# Substitutions in a minibinder against an alphaproteobacterial metal-binding protein

The target was a metal-binding protein from Alphaproteobacteria, possibly a single domain of it.

Target sequence: MRFRQLAASIALSGIASAGAAQTAMTVAKDPSCGCCTAWSEIMQSAGYAVTIENTSYDALDDLKASRGVPDRMAGCHTATIEGYTIEGHVPAADIDRLLAKRPDAIGLAVPGMPMGSPGMGPETSRDAYDVILIGADGGTEVFASYPAR

Starting binder sequence: SKEEAIEALLDEFADAVIAQLGEQLRPIAEQGKEVVMALAEQGASEEEIVEAIYELYEDIAEEIELTPEEAEFLAHRKVRLTHRTRKALQ

Co-folded model of the target and the binder:
């Protein structure tokens, strides 16, 4: 009787997750980009296994085009995760939501370098910006909105 | 044409800089565009055109006090404009 109760308690304690490998994210950025590095560190802190590929700005333009990122959606850097493109300073929470939903899409973008987006200074004084879903057909729609503070 | 491509790149640069850093930069951005376009239309060398882009960048950076993040934004826009202008001239 006591061993069955202890076994049940051990089974509940055994819910510690089998450590799946962290989800891999590859970030292409110019070596000199400080805000891109800051974003990458935020992604690592969010639990992604981040690999940096040092890529000149000229090569970044070609890479983004080859991945189907419309020029008007371009940010400073570009990343891939589980077949999705993550363009620019996208919040980790929206990447998590993308991966939970797995829409038929190219990925997410934050166009430009909005102040207060992840890696672009303090969130407490941010400009308004949207996270954009780039559909498989190249159409865009708002995925999340972050109002100014 | 090369000139049309360069003009589109300058318009993109000006729009981004004005939207992010402020409307007061419109006259500087428009004057810099006129200088670069005049050089491009005259068939100036890539080096001369890029020098004019750097002067536009310096004029903007002198006009307003930039935060570190704004300075990174402007530096990125300068590099983007320079690289794409070099490609258009090839």
């Amino acid at each position: 009787m006591r061993f069955r109760q202890l076994a049940a308690s051990i089974a509940l304690s055994g819910i510690a997750s089998a450590g799946a490998a962290q989800t891999a994210m590859t970030v292409a950025k110019d070596p000199s980009c400080g805000c891109c590095t800051a974003w990458s560190e935020i992604m690592q802190s969010a639990g992604y296994a981040v690999t940096i590929e040092n890529t000149s700005y000229d090569a970044l333009d070609d890479l983004k085009a080859s991945r189907g990122v419309p020029d008007r959606m371009a940010g400073c850097h570009t990343a891939t995760i589980e077949g999705y493109t993550i363009e620019g300073h996208v919040p980790a929470a929206d990447i998590d939501r993308l991966l939970a939903k797995r829409p038929d899409a190219i990925g997410l973008a934050v166009p430009g370098m909005p102040m207060g987006s992840p890696g672009m200074g303090p969130e407490t004084s941010r400009d308004a910006y949207d996270v954009i879903l780039i559909g498989a057909d190249g159409g865009t729609e708002v995925f999340a909105s972050y109002p100014a503070r | 044409s090369k000139e049309e491509a360069i003009e589109a790149l300058l318009d993109e640069f000006a729009d981004a800089v004005i939207a992010q850093l402020g409307e007061q930069l419109r006259p500087i951005a428009e004057q810099g565009k006129e200088v670069v376009m005049a050089l491009a239309e005259q068939g100036a060398s890539e080096e001369e055109i890029v020098e004019a882009i750097y002067e536009l960048y310096e004029d903007i950076a002198e006009e307003i006090e930039l935060t570190p993040e704004e300075a990174e934004f402007l530096a990125h826009r300068k590099v983007r404009l320079t690289h794409r202008t070099r490609k258009a001239l090839q």

All structures and outcomes here were predicted computationally, not measured.

## The binder's fourth helix

Step 1 combined E to W at position 70, H to R at position 76 and K to R at position 87, and ranked far worse than the start. Originally, binder E70 had touched target M115, H76 had rested against target C76 and M113, and K87 had paired with target D62. The variant could not be placed reliably, and no single substitution could be blamed.

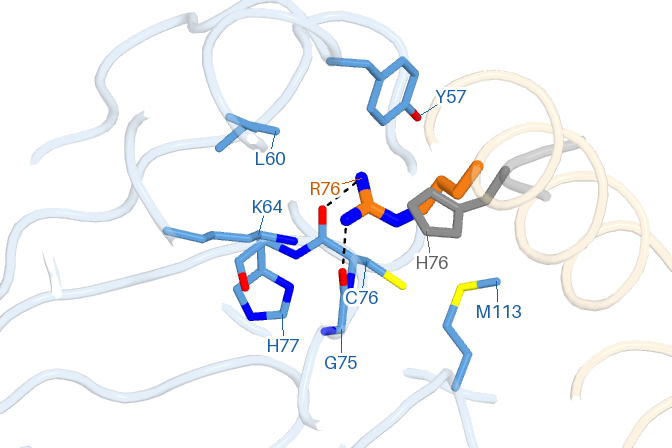
H to R at position 76 near target C76 and M113, with the old side chain gray, the new one orange and target residues blue. Only one of the repeated predictions is pictured each time, with dashes for its possible hydrogen bonds; a bond that most other predictions lack is treated as absent in the text.

In step 2, E to R at position 72 and V to L at position 79 sent computed binding sharply down. Binder E72 had lain against target G34 and C35, hydrogen-bonding to the C35 backbone, while V79 had touched target Y57. No dependable complex emerged, perhaps because arginine cannot replace a carboxylate as a hydrogen-bond acceptor.

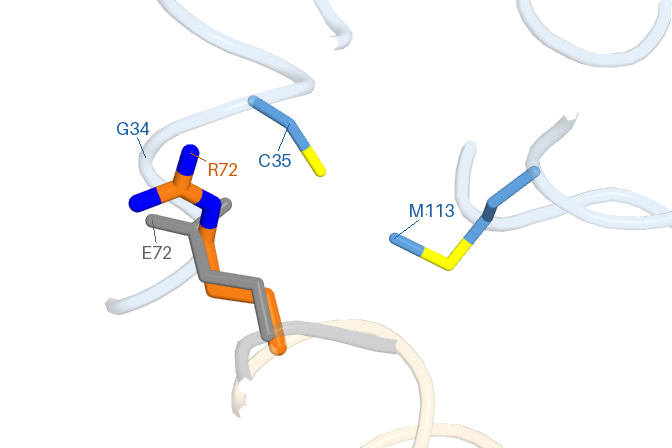
E to R at position 72, with target G34, C35 and M113.

Step 3, E to T at position 72 alone, was predicted to be very harmful. The binder's placement became uncertain, suggesting that a short, neutral, branched side chain could not reproduce the contact with the target C35 backbone.

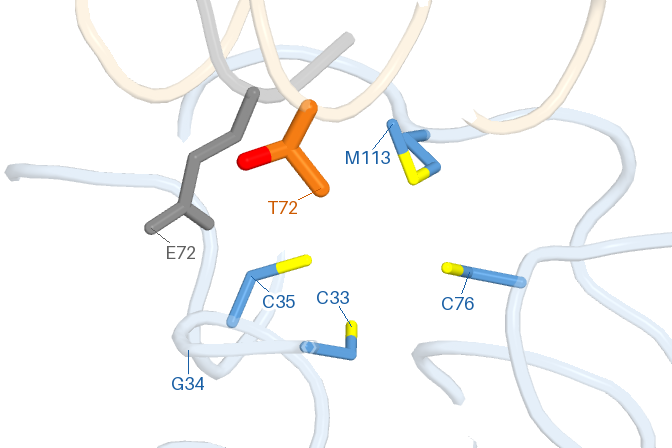
E to T at position 72, with target C33, G34 and C35.

Step 4 paired E to D at position 12 with E to R at position 72 and greatly underperformed the start in silico. Binder E12, on the first helix, had sat near the like charge of target D71, and aspartate kept that charge. No reliable arrangement was found, plausibly because the acid at position 72 was again missing.

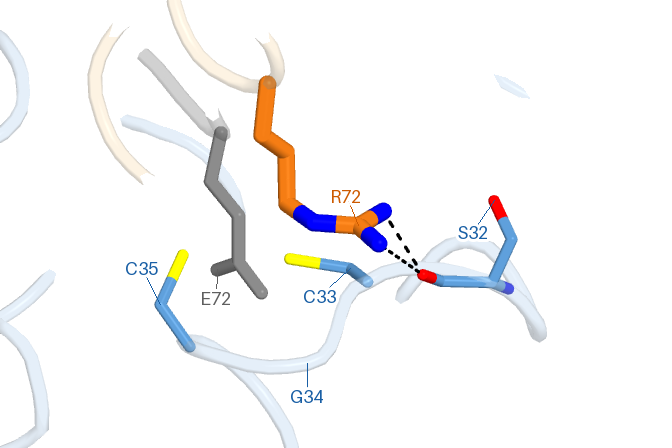
E to R at position 72, with target S32, C33, G34 and C35.

With R to H at position 84, step 5 ranked worse. Binder R84 had formed salt bridges with target D61 and D71. Histidine, shorter and mostly uncharged, probably could not maintain them, although the modelled complex was too uncertain to show this.

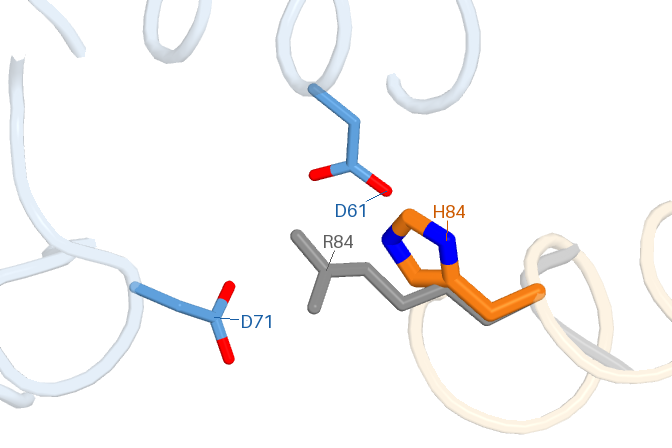
R to H at position 84, overlaid on the earlier design's pose beside target D61 and D71.

Step 6 made E to M at position 69 and R to A at position 80, and computed binding went far down. Binder E69 had contacted target M120 and G121, and R80 had formed a salt bridge with target D71. Either change could have accounted for the lack of a well-defined complex.

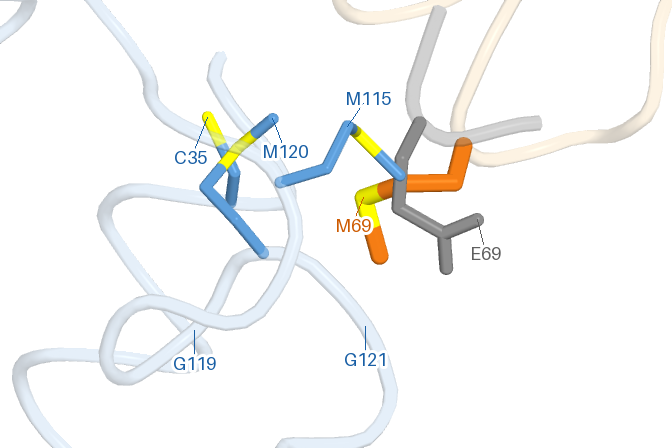
E to M at position 69, with target M115, M120 and G121.

In step 7, E to Y at position 72 and K to Y at position 87 ranked far worse. Bulky, neutral rings replaced the binder's partners for the target C35 backbone and target D62. Their own contacts could not be assigned reliably.

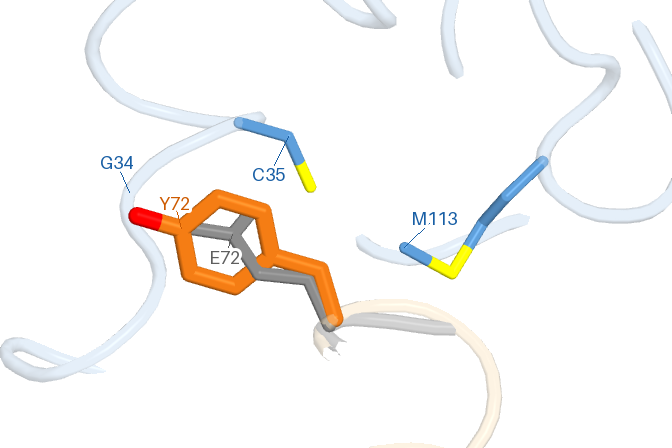
E to Y at position 72, overlaid on the earlier design's pose beside target G34, C35 and M113.

## The target loops around C76 and M115

Step 8, E to D at position 70, was predicted to be harmful, so the start remained the best design so far. Binder E70 had leaned on target M115. Aspartate kept the charge with one methylene fewer, which suggested that length mattered, though the variant's placement was uncertain.

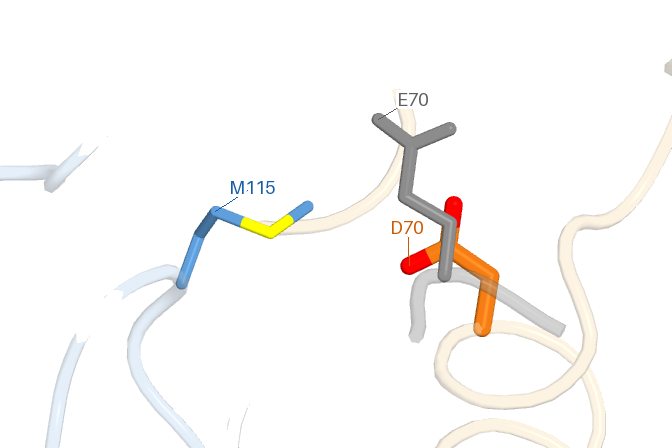
E to D at position 70, with target M115.

Step 9, H to W at position 76, outperformed the start in silico by a wide margin and was carried forward. The histidine had reached target C76 and M113; tryptophan kept both and added target Y57, A74, G75 and G112. Its broad ring probably filled the space between these loops and the tyrosine more completely. Binder R80 also gained a hydrogen bond to the target D71 backbone.

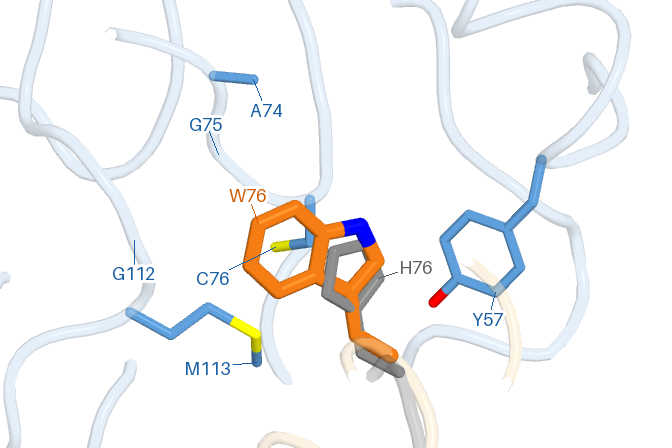
H to W at position 76, with target Y57, A74, G75, C76, G112 and M113.

## The target's aspartates and the C35 backbone

Step 10 introduced E to L at position 12 and R to M at position 80, and ranked far worse than the best design so far, which now carried W76. Binder L12 touched target D71 without the former like-charge pairing. M80, however, lay against target D61, giving up arginine's salt bridge and hydrogen bond to D71. That loss may have outweighed any relief from repulsion.

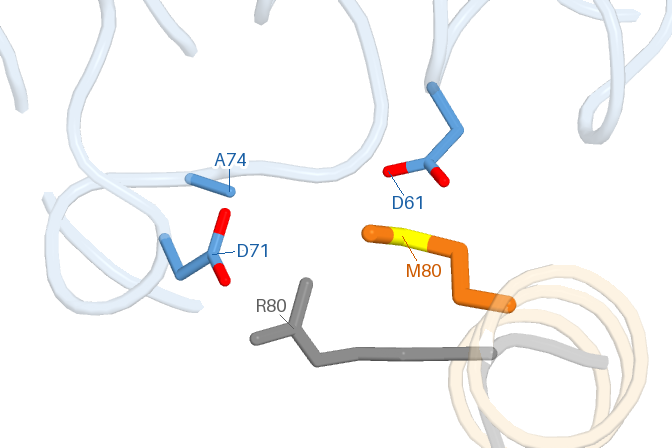
R to M at position 80, with target D61, D71 and A74.

In step 11, E to V at position 70, E to Y at position 72 and R to H at position 80 drove computed binding steeply down. Binder V70 still touched target M115, and Y72 still touched target G34 and C35, but without glutamate's hydrogen bonds to their backbone. Binder H80 hydrogen-bonded to target Y57 in place of D71, while F73 lost target M113 and W76 lost target Y57. Packing apparently did not compensate for the missing polar interactions.

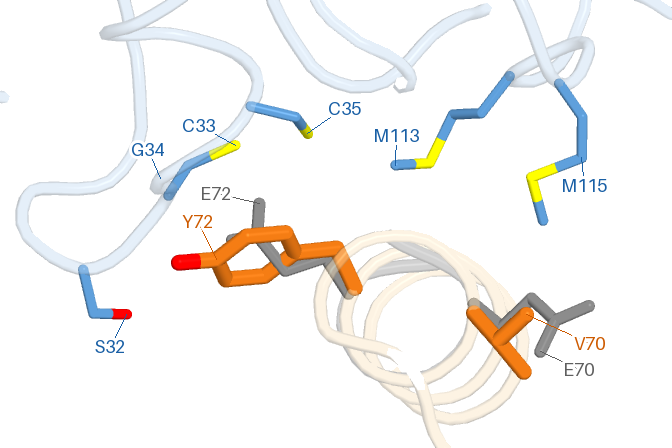
E to Y at position 72 and E to V at position 70, with target G34, C35 and M115.

Step 12, H to Y at position 83 with K to N at position 87, was predicted to be strongly harmful. Binder H83 had touched target D58 and D61, hydrogen-bonding to D58, and K87 had paired with target D62. Disturbing both links to this acidic stretch may explain why no trustworthy complex was obtained.

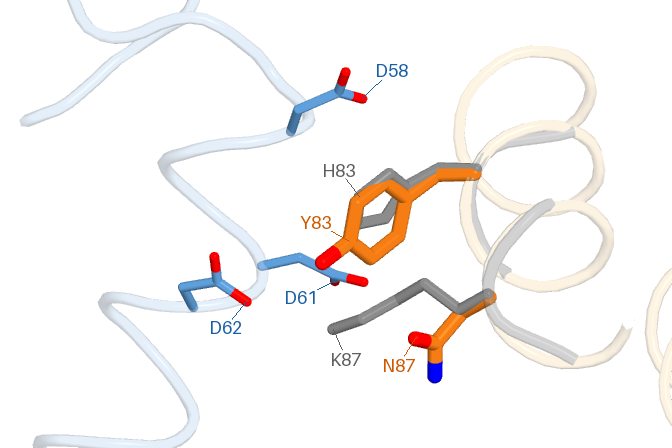
H to Y at position 83 and K to N at position 87, overlaid on the earlier design's pose beside target D58, D61 and D62.

Step 13, V to K at position 79 with R to K at position 80, ranked better, and both were kept. Binder K79 retained valine's contact with target Y57, adding a salt bridge to target D30 and a hydrogen bond to target S32. K80 preserved the salt bridge to target D71, lost the backbone hydrogen bond and touched Y57. Elsewhere, binder H83 gained target Y57 and F73 lost target M115. The new charge pair was a plausible cause, but was not tested alone.

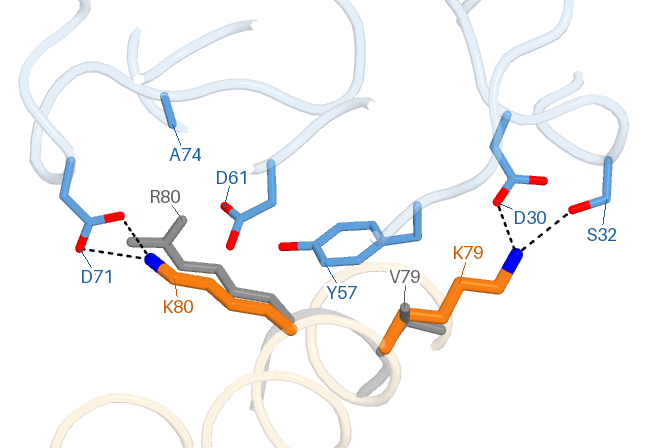
V to K at position 79 and R to K at position 80, with target D30, S32, Y57 and D71.

With E to F at position 72 and K to I at position 80, step 14 heavily underperformed the best design so far in silico. Binder F72 met target C33, Y57 and M113 instead of hydrogen-bonding to the G34 and C35 backbone. I80 touched target Y57 and D61 but could not pair with D71. Binder R77 took up a salt bridge to target D71, apparently without offsetting the losses.

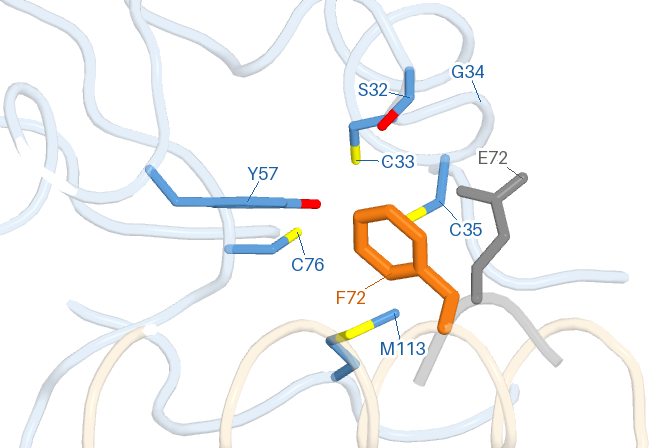
E to F at position 72, with target C33, G34, C35, Y57 and M113.

Step 15 combined L to A at position 9, E to D at position 72 and K to R at position 80; computed binding went up, and all three were retained. Binder position 9 made no consistent target contact before or after. D72 kept the hydrogen bond to the target C35 backbone but released G34, and R80, like lysine, engaged target Y57 and D71.

Binder W76 gained a hydrogen bond to the target G75 backbone, F73 regained target M115, and E12 no longer sat near target D71, although Q20 lost target M115 and K79 lost target S32. The shorter acid may have let the helix settle differently, but no substitution was isolated.

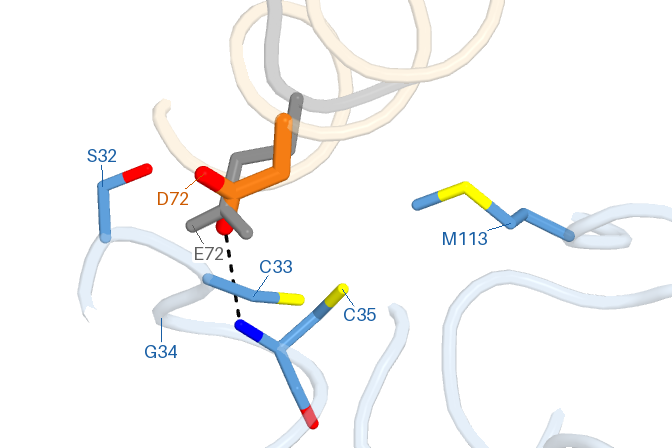
E to D at position 72, with target G34, C35 and M113.

In step 16, R to Y at position 80 and H to Y at position 83 ranked worse. Binder Y80 touched target A74 and hydrogen-bonded to the D71 backbone, without a salt bridge. Y83 touched target D61 but lacked histidine's hydrogen bonds to D58 and D61. Binder K87 paired with target D71, while K79 lost target D30. The tyrosines seemed a poorer match for this acidic surface.

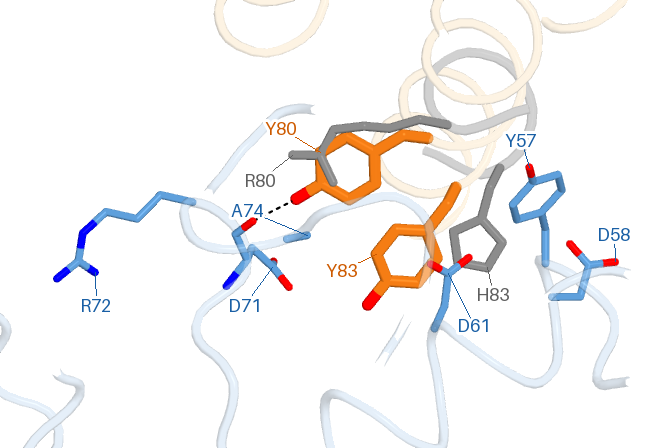
R to Y at position 80 and H to Y at position 83, with target D58, D61, D71 and A74.

## The whole interface

The overall best design came from step 15 and ranked far better than the start. It carried A9, D72, W76 and K79, with position 80 back at its original arginine.

Final binder sequence: SKEEAIEAALDEFADAVIAQLGEQLRPIAEQGKEVVMALAEQGASEEEIVEAIYELYEDIAEEIELTPEEADFLAWRKKRLTHRTRKALQ

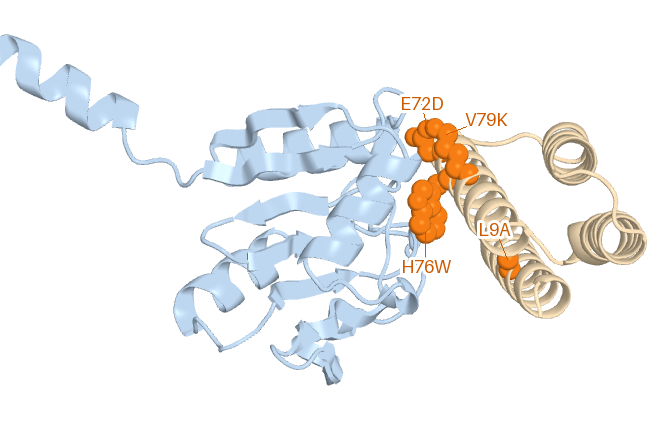
The final complex, with the target pale blue, the binder pale orange and side chains that differ from the start as orange spheres.

The predictions favored an interface carried by the binder's fourth helix. The clearest preference was for tryptophan at position 76, between target Y57 and the loops bearing C76 and M113. They also favored an acid at position 72 against the target C35 backbone, lysine at 79 toward target D30, arginine or lysine at 80 toward target D71, and histidine at 83 beside target D58 and D61. Evidence for positions 79, 80 and 83 came only from combined substitutions. Binder E69, E70 and F73 covered the target's methionine-rich loop, and Q20 hydrogen-bonded to the target M113 backbone.

The predictions argued against threonine at binder position 72, aspartate at 70 and histidine at 84, each tested alone. Every variant that lacked the acid at 72 or the positive charge at 80, or carried tyrosine at 83, ranked worse than the design it came from.